Client: What is the target, and where is the site?

Consultant: It is a DOMON-like domain-containing protein from Cyanophyceae, possibly one domain of it. The site lies mainly across beta strands, with some adjoining loop residues.

Client: The target sequence is: MRSHTFSLQPFKPVNIDLQITGEVARENHILTVHYILKGDLNKIELPPTEKNPNRKDGLWETTCFEFFLGRHYSSHYWEFNLSPGGDWNVYRFEDYRKTMELENSVHSLPFNVLRDSNALFLGLELDLHELDTTVNENFDISITTVIKQKDGDISYWAVEHCGKEADFHLRDSFLFYV

The starting minibinder, our first template, is: SKKEILKEIVKVFVNHFAEQGLVDKEKAEKKVEEMTEEELKSLLKAFSRNPNVKINAEYFIKKYGIQ

Consultant: Every structure and binding outcome here is a model's prediction, not a measurement. The starting binder has no reliable pose on the target.

Client: What happens with binder isoleucine 5 to alanine, in helix 1?

Consultant: It ranks worse. Alanine offers less hydrophobic surface, but neither version docks convincingly, so contacts cannot explain the drop.

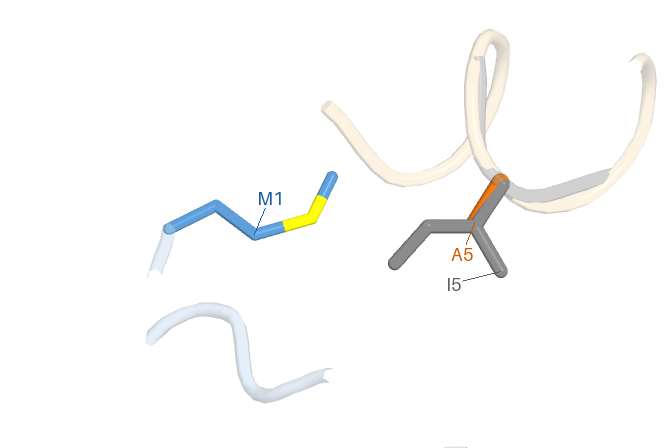
Isoleucine 5 to alanine near target Met1, with the old binder laid onto the new pose; old side chains are gray, new ones orange and target residues blue. In every panel, a dashed line is a polar contact in that particular model; the description keeps to bonds found in a majority of the models.

Client: And lysine 2 to arginine, in the same helix?

Consultant: That ranks better and becomes the template. A credible pose emerges, with Arg2 hydrogen-bonding to and resting against target Ser3, and forming a salt bridge with target Glu23. Both side chains are positive, so arginine's broader hydrogen-bonding group may be what helps.

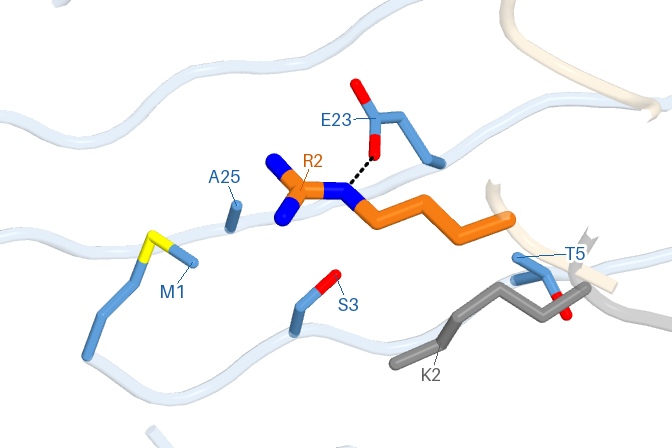
Lysine 2 to arginine, with target Ser3 and Glu23.

Client: What about isoleucine 5 to phenylalanine, valine 12 to isoleucine, glutamate 19 to lysine and isoleucine 61 to leucine together?

Consultant: The ranking is about level, so the template stays. Position 5 trades target Thr5 for a wider patch including His34 and Ile36, while position 12 moves from target Leu114 and Phe121 to Ile36 and Ala119. Lys19 turns a like-charge encounter with target Asp116 into a salt bridge, and position 61 stays off the interface. Gains and losses may cancel.

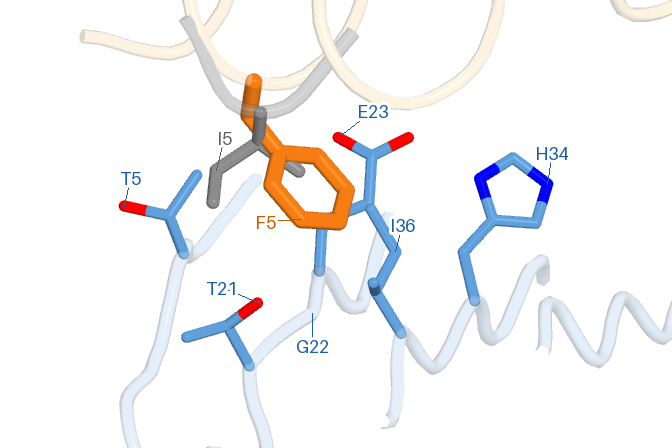
Isoleucine 5 to phenylalanine, with target Thr5, Gly22, His34 and Ile36.

Client: How does histidine 16 to leucine fare?

Consultant: By the model, it is less likely to bind. Leucine still touches target Leu114 but cannot make histidine's hydrogen bond to the backbone of target Arg115, a plausible cause.

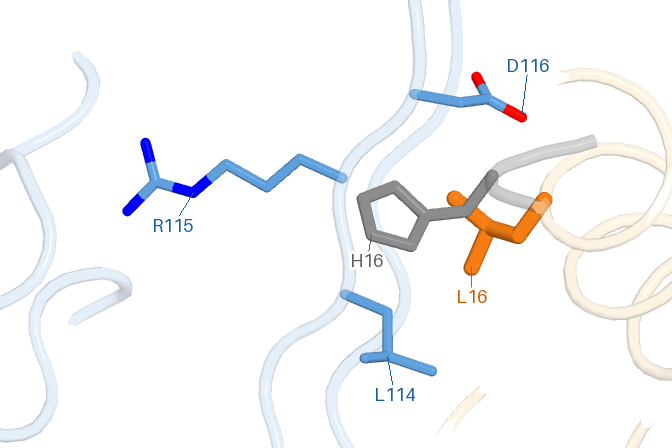
Histidine 16 to leucine, with target Leu114 and Arg115.

Client: Suppose we combine arginine 2 to lysine, histidine 16 to tyrosine, alanine 18 to glycine and glutamate 19 to lysine?

Consultant: This candidate ranks worse, and its pose becomes uncertain. It undoes the helpful arginine, alters a contact with target Leu114 and puts flexible glycine into a helix. Any of these could contribute.

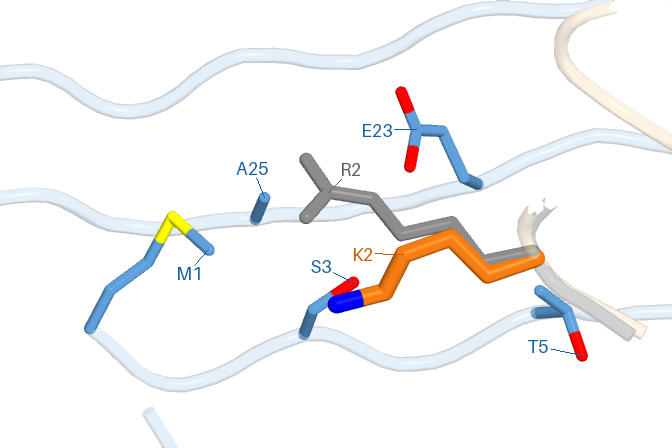
Arginine 2 to lysine, laid onto the earlier pose, with target Ser3 and Glu23.

Client: What does asparagine 15 to lysine do?

Consultant: It ranks worse. Asn15 only grazes target Asp116, and although lysine would complement that charge, the binder loses its defined placement. The contacts do not say why.

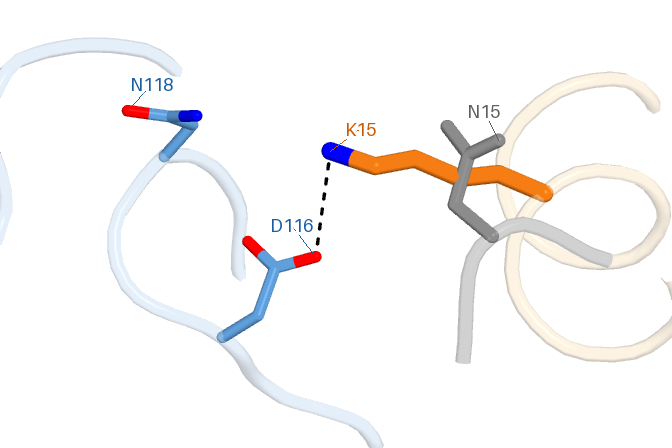
Asparagine 15 to lysine, with target Asp116 and Asn118.

Client: And proline 51 to leucine, in a loop, with lysine 54 to proline, in helix 4?

Consultant: The model finds this more likely to bind, and both replacements enter the template. Pro51 has no lasting contact, whereas Leu51 lies against target Asn112 and Leu114. Position 54 stays off the target. Binder Asn15 gains a hydrogen bond to target Asp116, while Arg2 loses its bond to target Ser3. The added hydrophobic contact is a likely benefit, though neither replacement is tested alone.

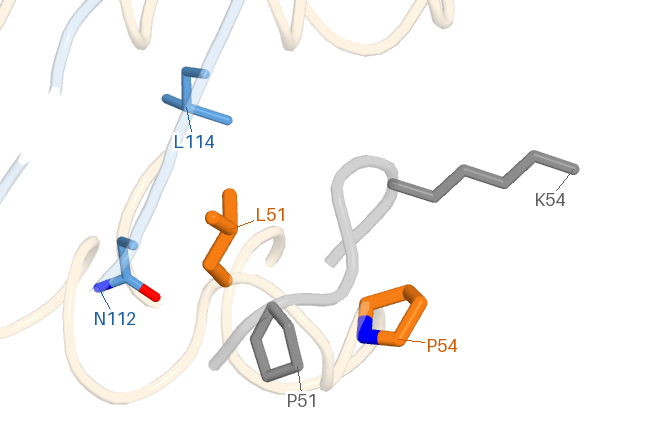
Proline 51 to leucine and lysine 54 to proline, with target Asn112 and Leu114.

Client: What about leucine 6 to isoleucine?

Consultant: It ranks far worse. Either residue just brushes target Glu23, but binder Arg2, Ile5 and Ile9 lose packing against target Ser3, Glu23 and His34, respectively. The changed branching may disturb how helix 1 sits.

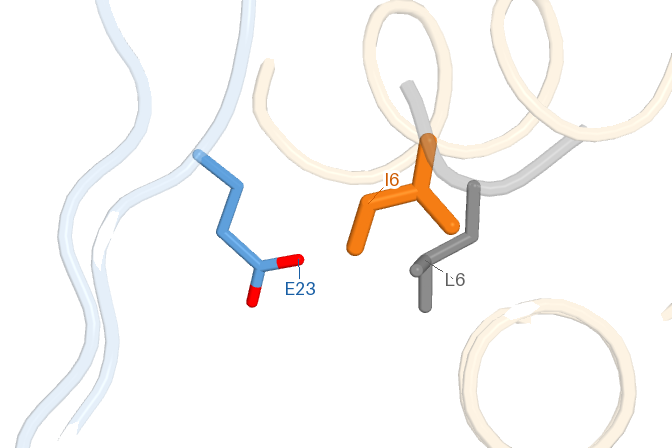
Leucine 6 to isoleucine, with target Glu23.

Client: How about arginine 2 to lysine with tyrosine 59 to phenylalanine?

Consultant: The pair is far less likely to bind, by the model. Lys2 reaches target Ser3 and Thr5 but lacks arginine's salt bridge to Glu23, and packing slips further along the helix. Position 59 makes no lasting contact either way. I suspect the lost bridge, though the effects are not separated.

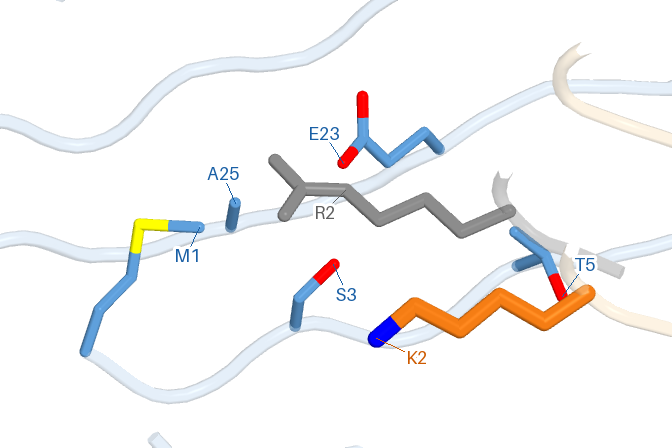
Arginine 2 to lysine, with target Ser3, Thr5 and Glu23.

Client: What comes of glutamate 8 to lysine?

Consultant: A far worse ranking follows, with no dependable pose. Glu8 forms a salt bridge with target Lys38, so reversing its charge probably turns attraction into repulsion.

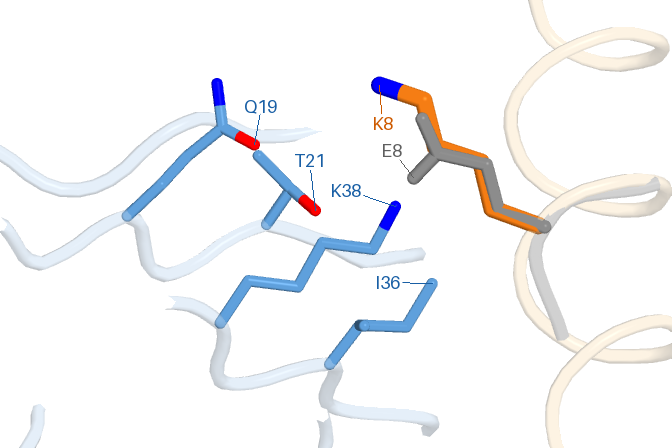
Glutamate 8 to lysine, laid onto the earlier pose, with target Ile36 and Lys38.

Client: Consider arginine 2 to glutamine, glutamate 19 to tyrosine, leucine 44 to methionine and arginine 49 to histidine.

Consultant: That ranks far worse and has no clear docking position. The arginines that bridge to target Glu23 and Glu125 are both gone, and Leu44, which leans on target His34 from helix 3, is altered. Losing two charge pairs could explain it, but no single replacement can be blamed.

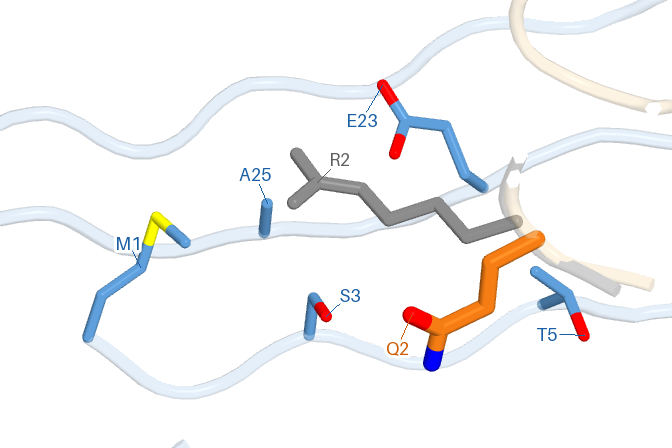
Arginine 2 to glutamine, laid onto the earlier pose, with target Ser3, Thr5 and Glu23.

Client: And arginine 2 to histidine, isoleucine 5 to histidine, histidine 16 to glutamate and serine 48 to histidine?

Consultant: By the model, binding is far less likely, and the pose is unresolved. In the template, these positions meet target Glu23, Thr5, Leu114 and Asn112, among others. Removing a charge pair while making packing positions more polar may be too much at once.

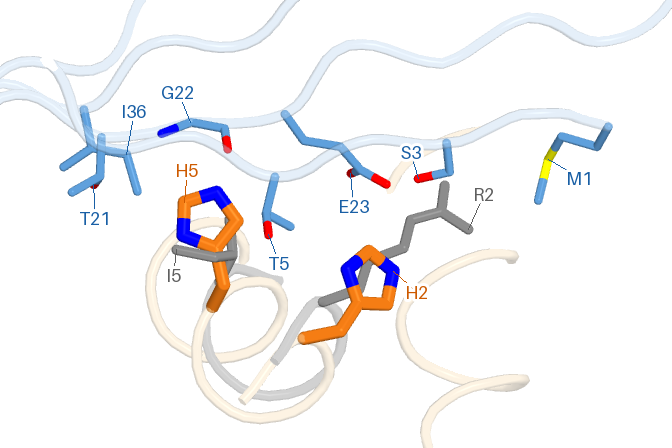
Isoleucine 5 to histidine and arginine 2 to histidine, with target Thr5, Gly22 and Glu23.

Client: What about leucine 6 to methionine?

Consultant: It ranks far worse. The slight touch on target Glu23 persists, but binder Ile5 leaves that residue, and binder Val12 and Leu51 both leave target Leu114. As with isoleucine, the damage looks indirect, suggesting that leucine's shape helps position the interface.

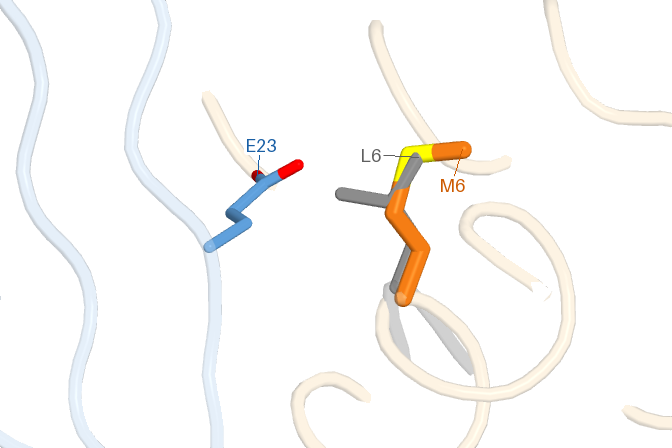
Leucine 6 to methionine, with target Glu23.

Client: How do arginine 2 to glutamate, glutamate 8 to isoleucine, valine 12 to alanine and glutamate 19 to arginine fare together?

Consultant: They rank far worse, without a trustworthy pose. The charge pairs with target Glu23 and Lys38 are removed, and alanine offers less to target Leu114 and Phe121 than valine does. Each could cost something.

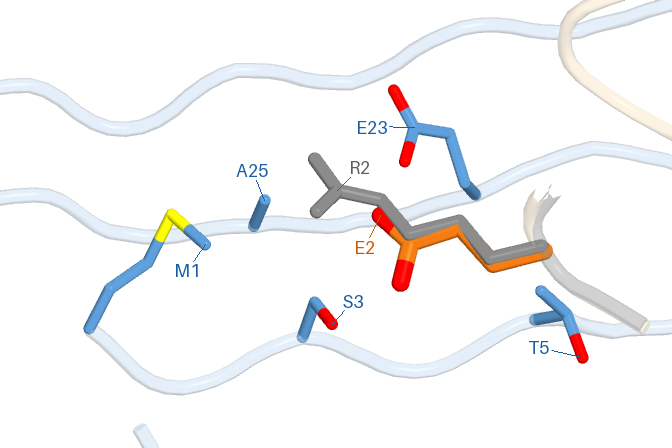
Arginine 2 to glutamate, laid onto the earlier pose, with target Ser3, Thr5 and Glu23.

Client: What does asparagine 15 to lysine do on the present template?

Consultant: Here it ranks better and is carried forward. A hydrogen bond to target Asp116 becomes a salt bridge. This replacement ranks worse before Leu51 and Pro54 arrive, so that pair may settle the binder where lysine can use the charge.

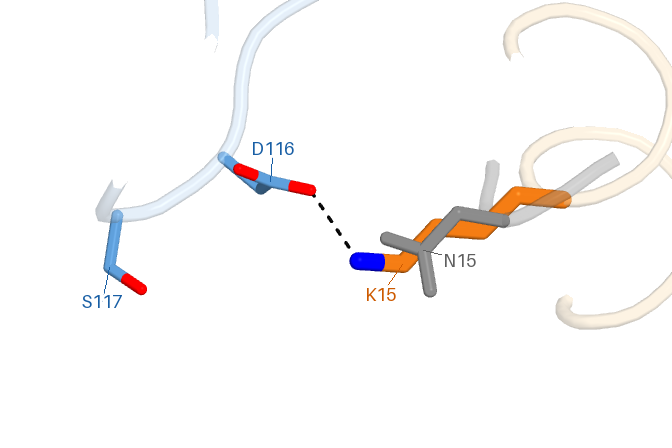
Asparagine 15 to lysine, with target Asp116 and Ser117.

Client: And isoleucine 5 to valine with threonine 36 to aspartate?

Consultant: The ranking barely moves, and the template stays. Valine keeps isoleucine's contacts with target Thr5, Gly22 and Glu23, so a slightly smaller branched side chain seems sufficient. Binder position 36, in a loop, remains off the interface.

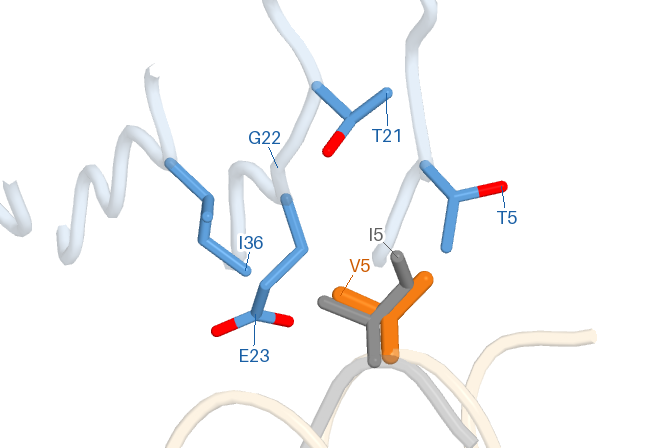
Isoleucine 5 to valine, with target Thr5, Gly22 and Glu23.

Client: What about valine 12 to isoleucine alone?

Consultant: It is more likely to bind, by the model, and joins the template. Both residues sit against target Leu114 and Phe121, and the extra carbon may fill that hydrophobic patch more snugly. The earlier combination containing Ile12 ranks level, but has a different template and different contacts.

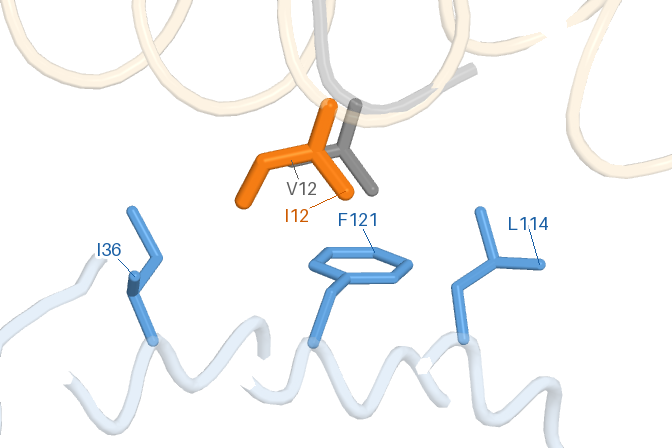
Valine 12 to isoleucine, with target Ile36, Leu114 and Phe121.

Client: And glutamate 19 to lysine, glutamate 29 to asparagine, tyrosine 59 to glutamate and phenylalanine 60 to valine?

Consultant: This candidate ranks better, so all four are kept. Position 19 goes from no regular contact to a faint touch on target Asp116, while the others, in helices 2 and 4, stay off the target. A positive charge near that aspartate may help, but the contacts explain little and the credit cannot be divided.

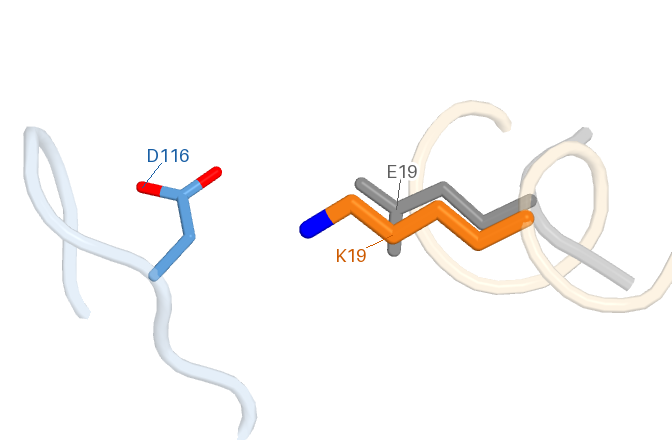
Glutamate 19 to lysine, with target Asp116.

Client: Which design is best overall?

Consultant: That last candidate, which ranks far better than the start and has a confidently predicted interface. Its sequence is: SRKEILKEIVKIFVKHFAKQGLVDKEKANKKVEEMTEEELKSLLKAFSRNLNVPINAEEVIKKYGIQ

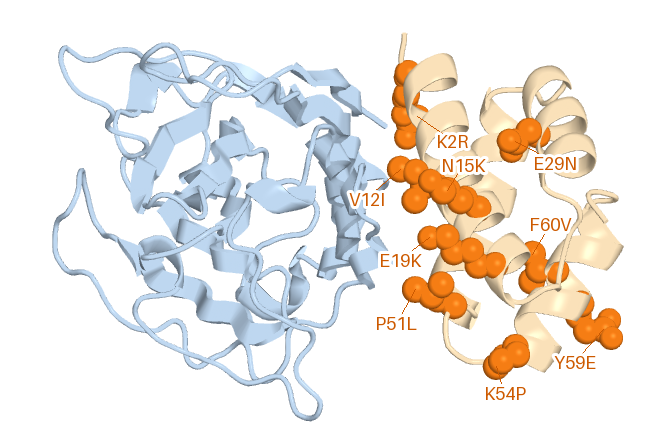
The final complex, with the target pale blue, the binder pale orange and side chains differing from the start as orange spheres.

Client: So what does this target want from a binder?

Consultant: The predictions favor a helix with hydrophobic packing and well-placed charges. Binder Arg2 pairs with target Glu23, Glu8 with target Lys38, and Lys15 with target Asp116, though Lys15 helps only in the later template. Position 5 suits isoleucine or valine against target Thr5 and Gly22. Binder Ile9 covers target His34, Ile36 and Phe121, while Ile12 and Phe13 cover target Leu114 and Phe121.

Binder His16 and Leu51 also gather around target Leu114. From helix 3, Leu44 meets target His34, Ser48 hydrogen-bonds through its backbone to target Asn112, and Arg49 pairs with target Glu125, although none of these three is varied alone.

The predictions argue against replacing Arg2, reversing the charge at position 8, or using alanine at 5 or leucine at 16. They also favor keeping Leu6, where even conservative replacements rank far worse although it hardly meets the target.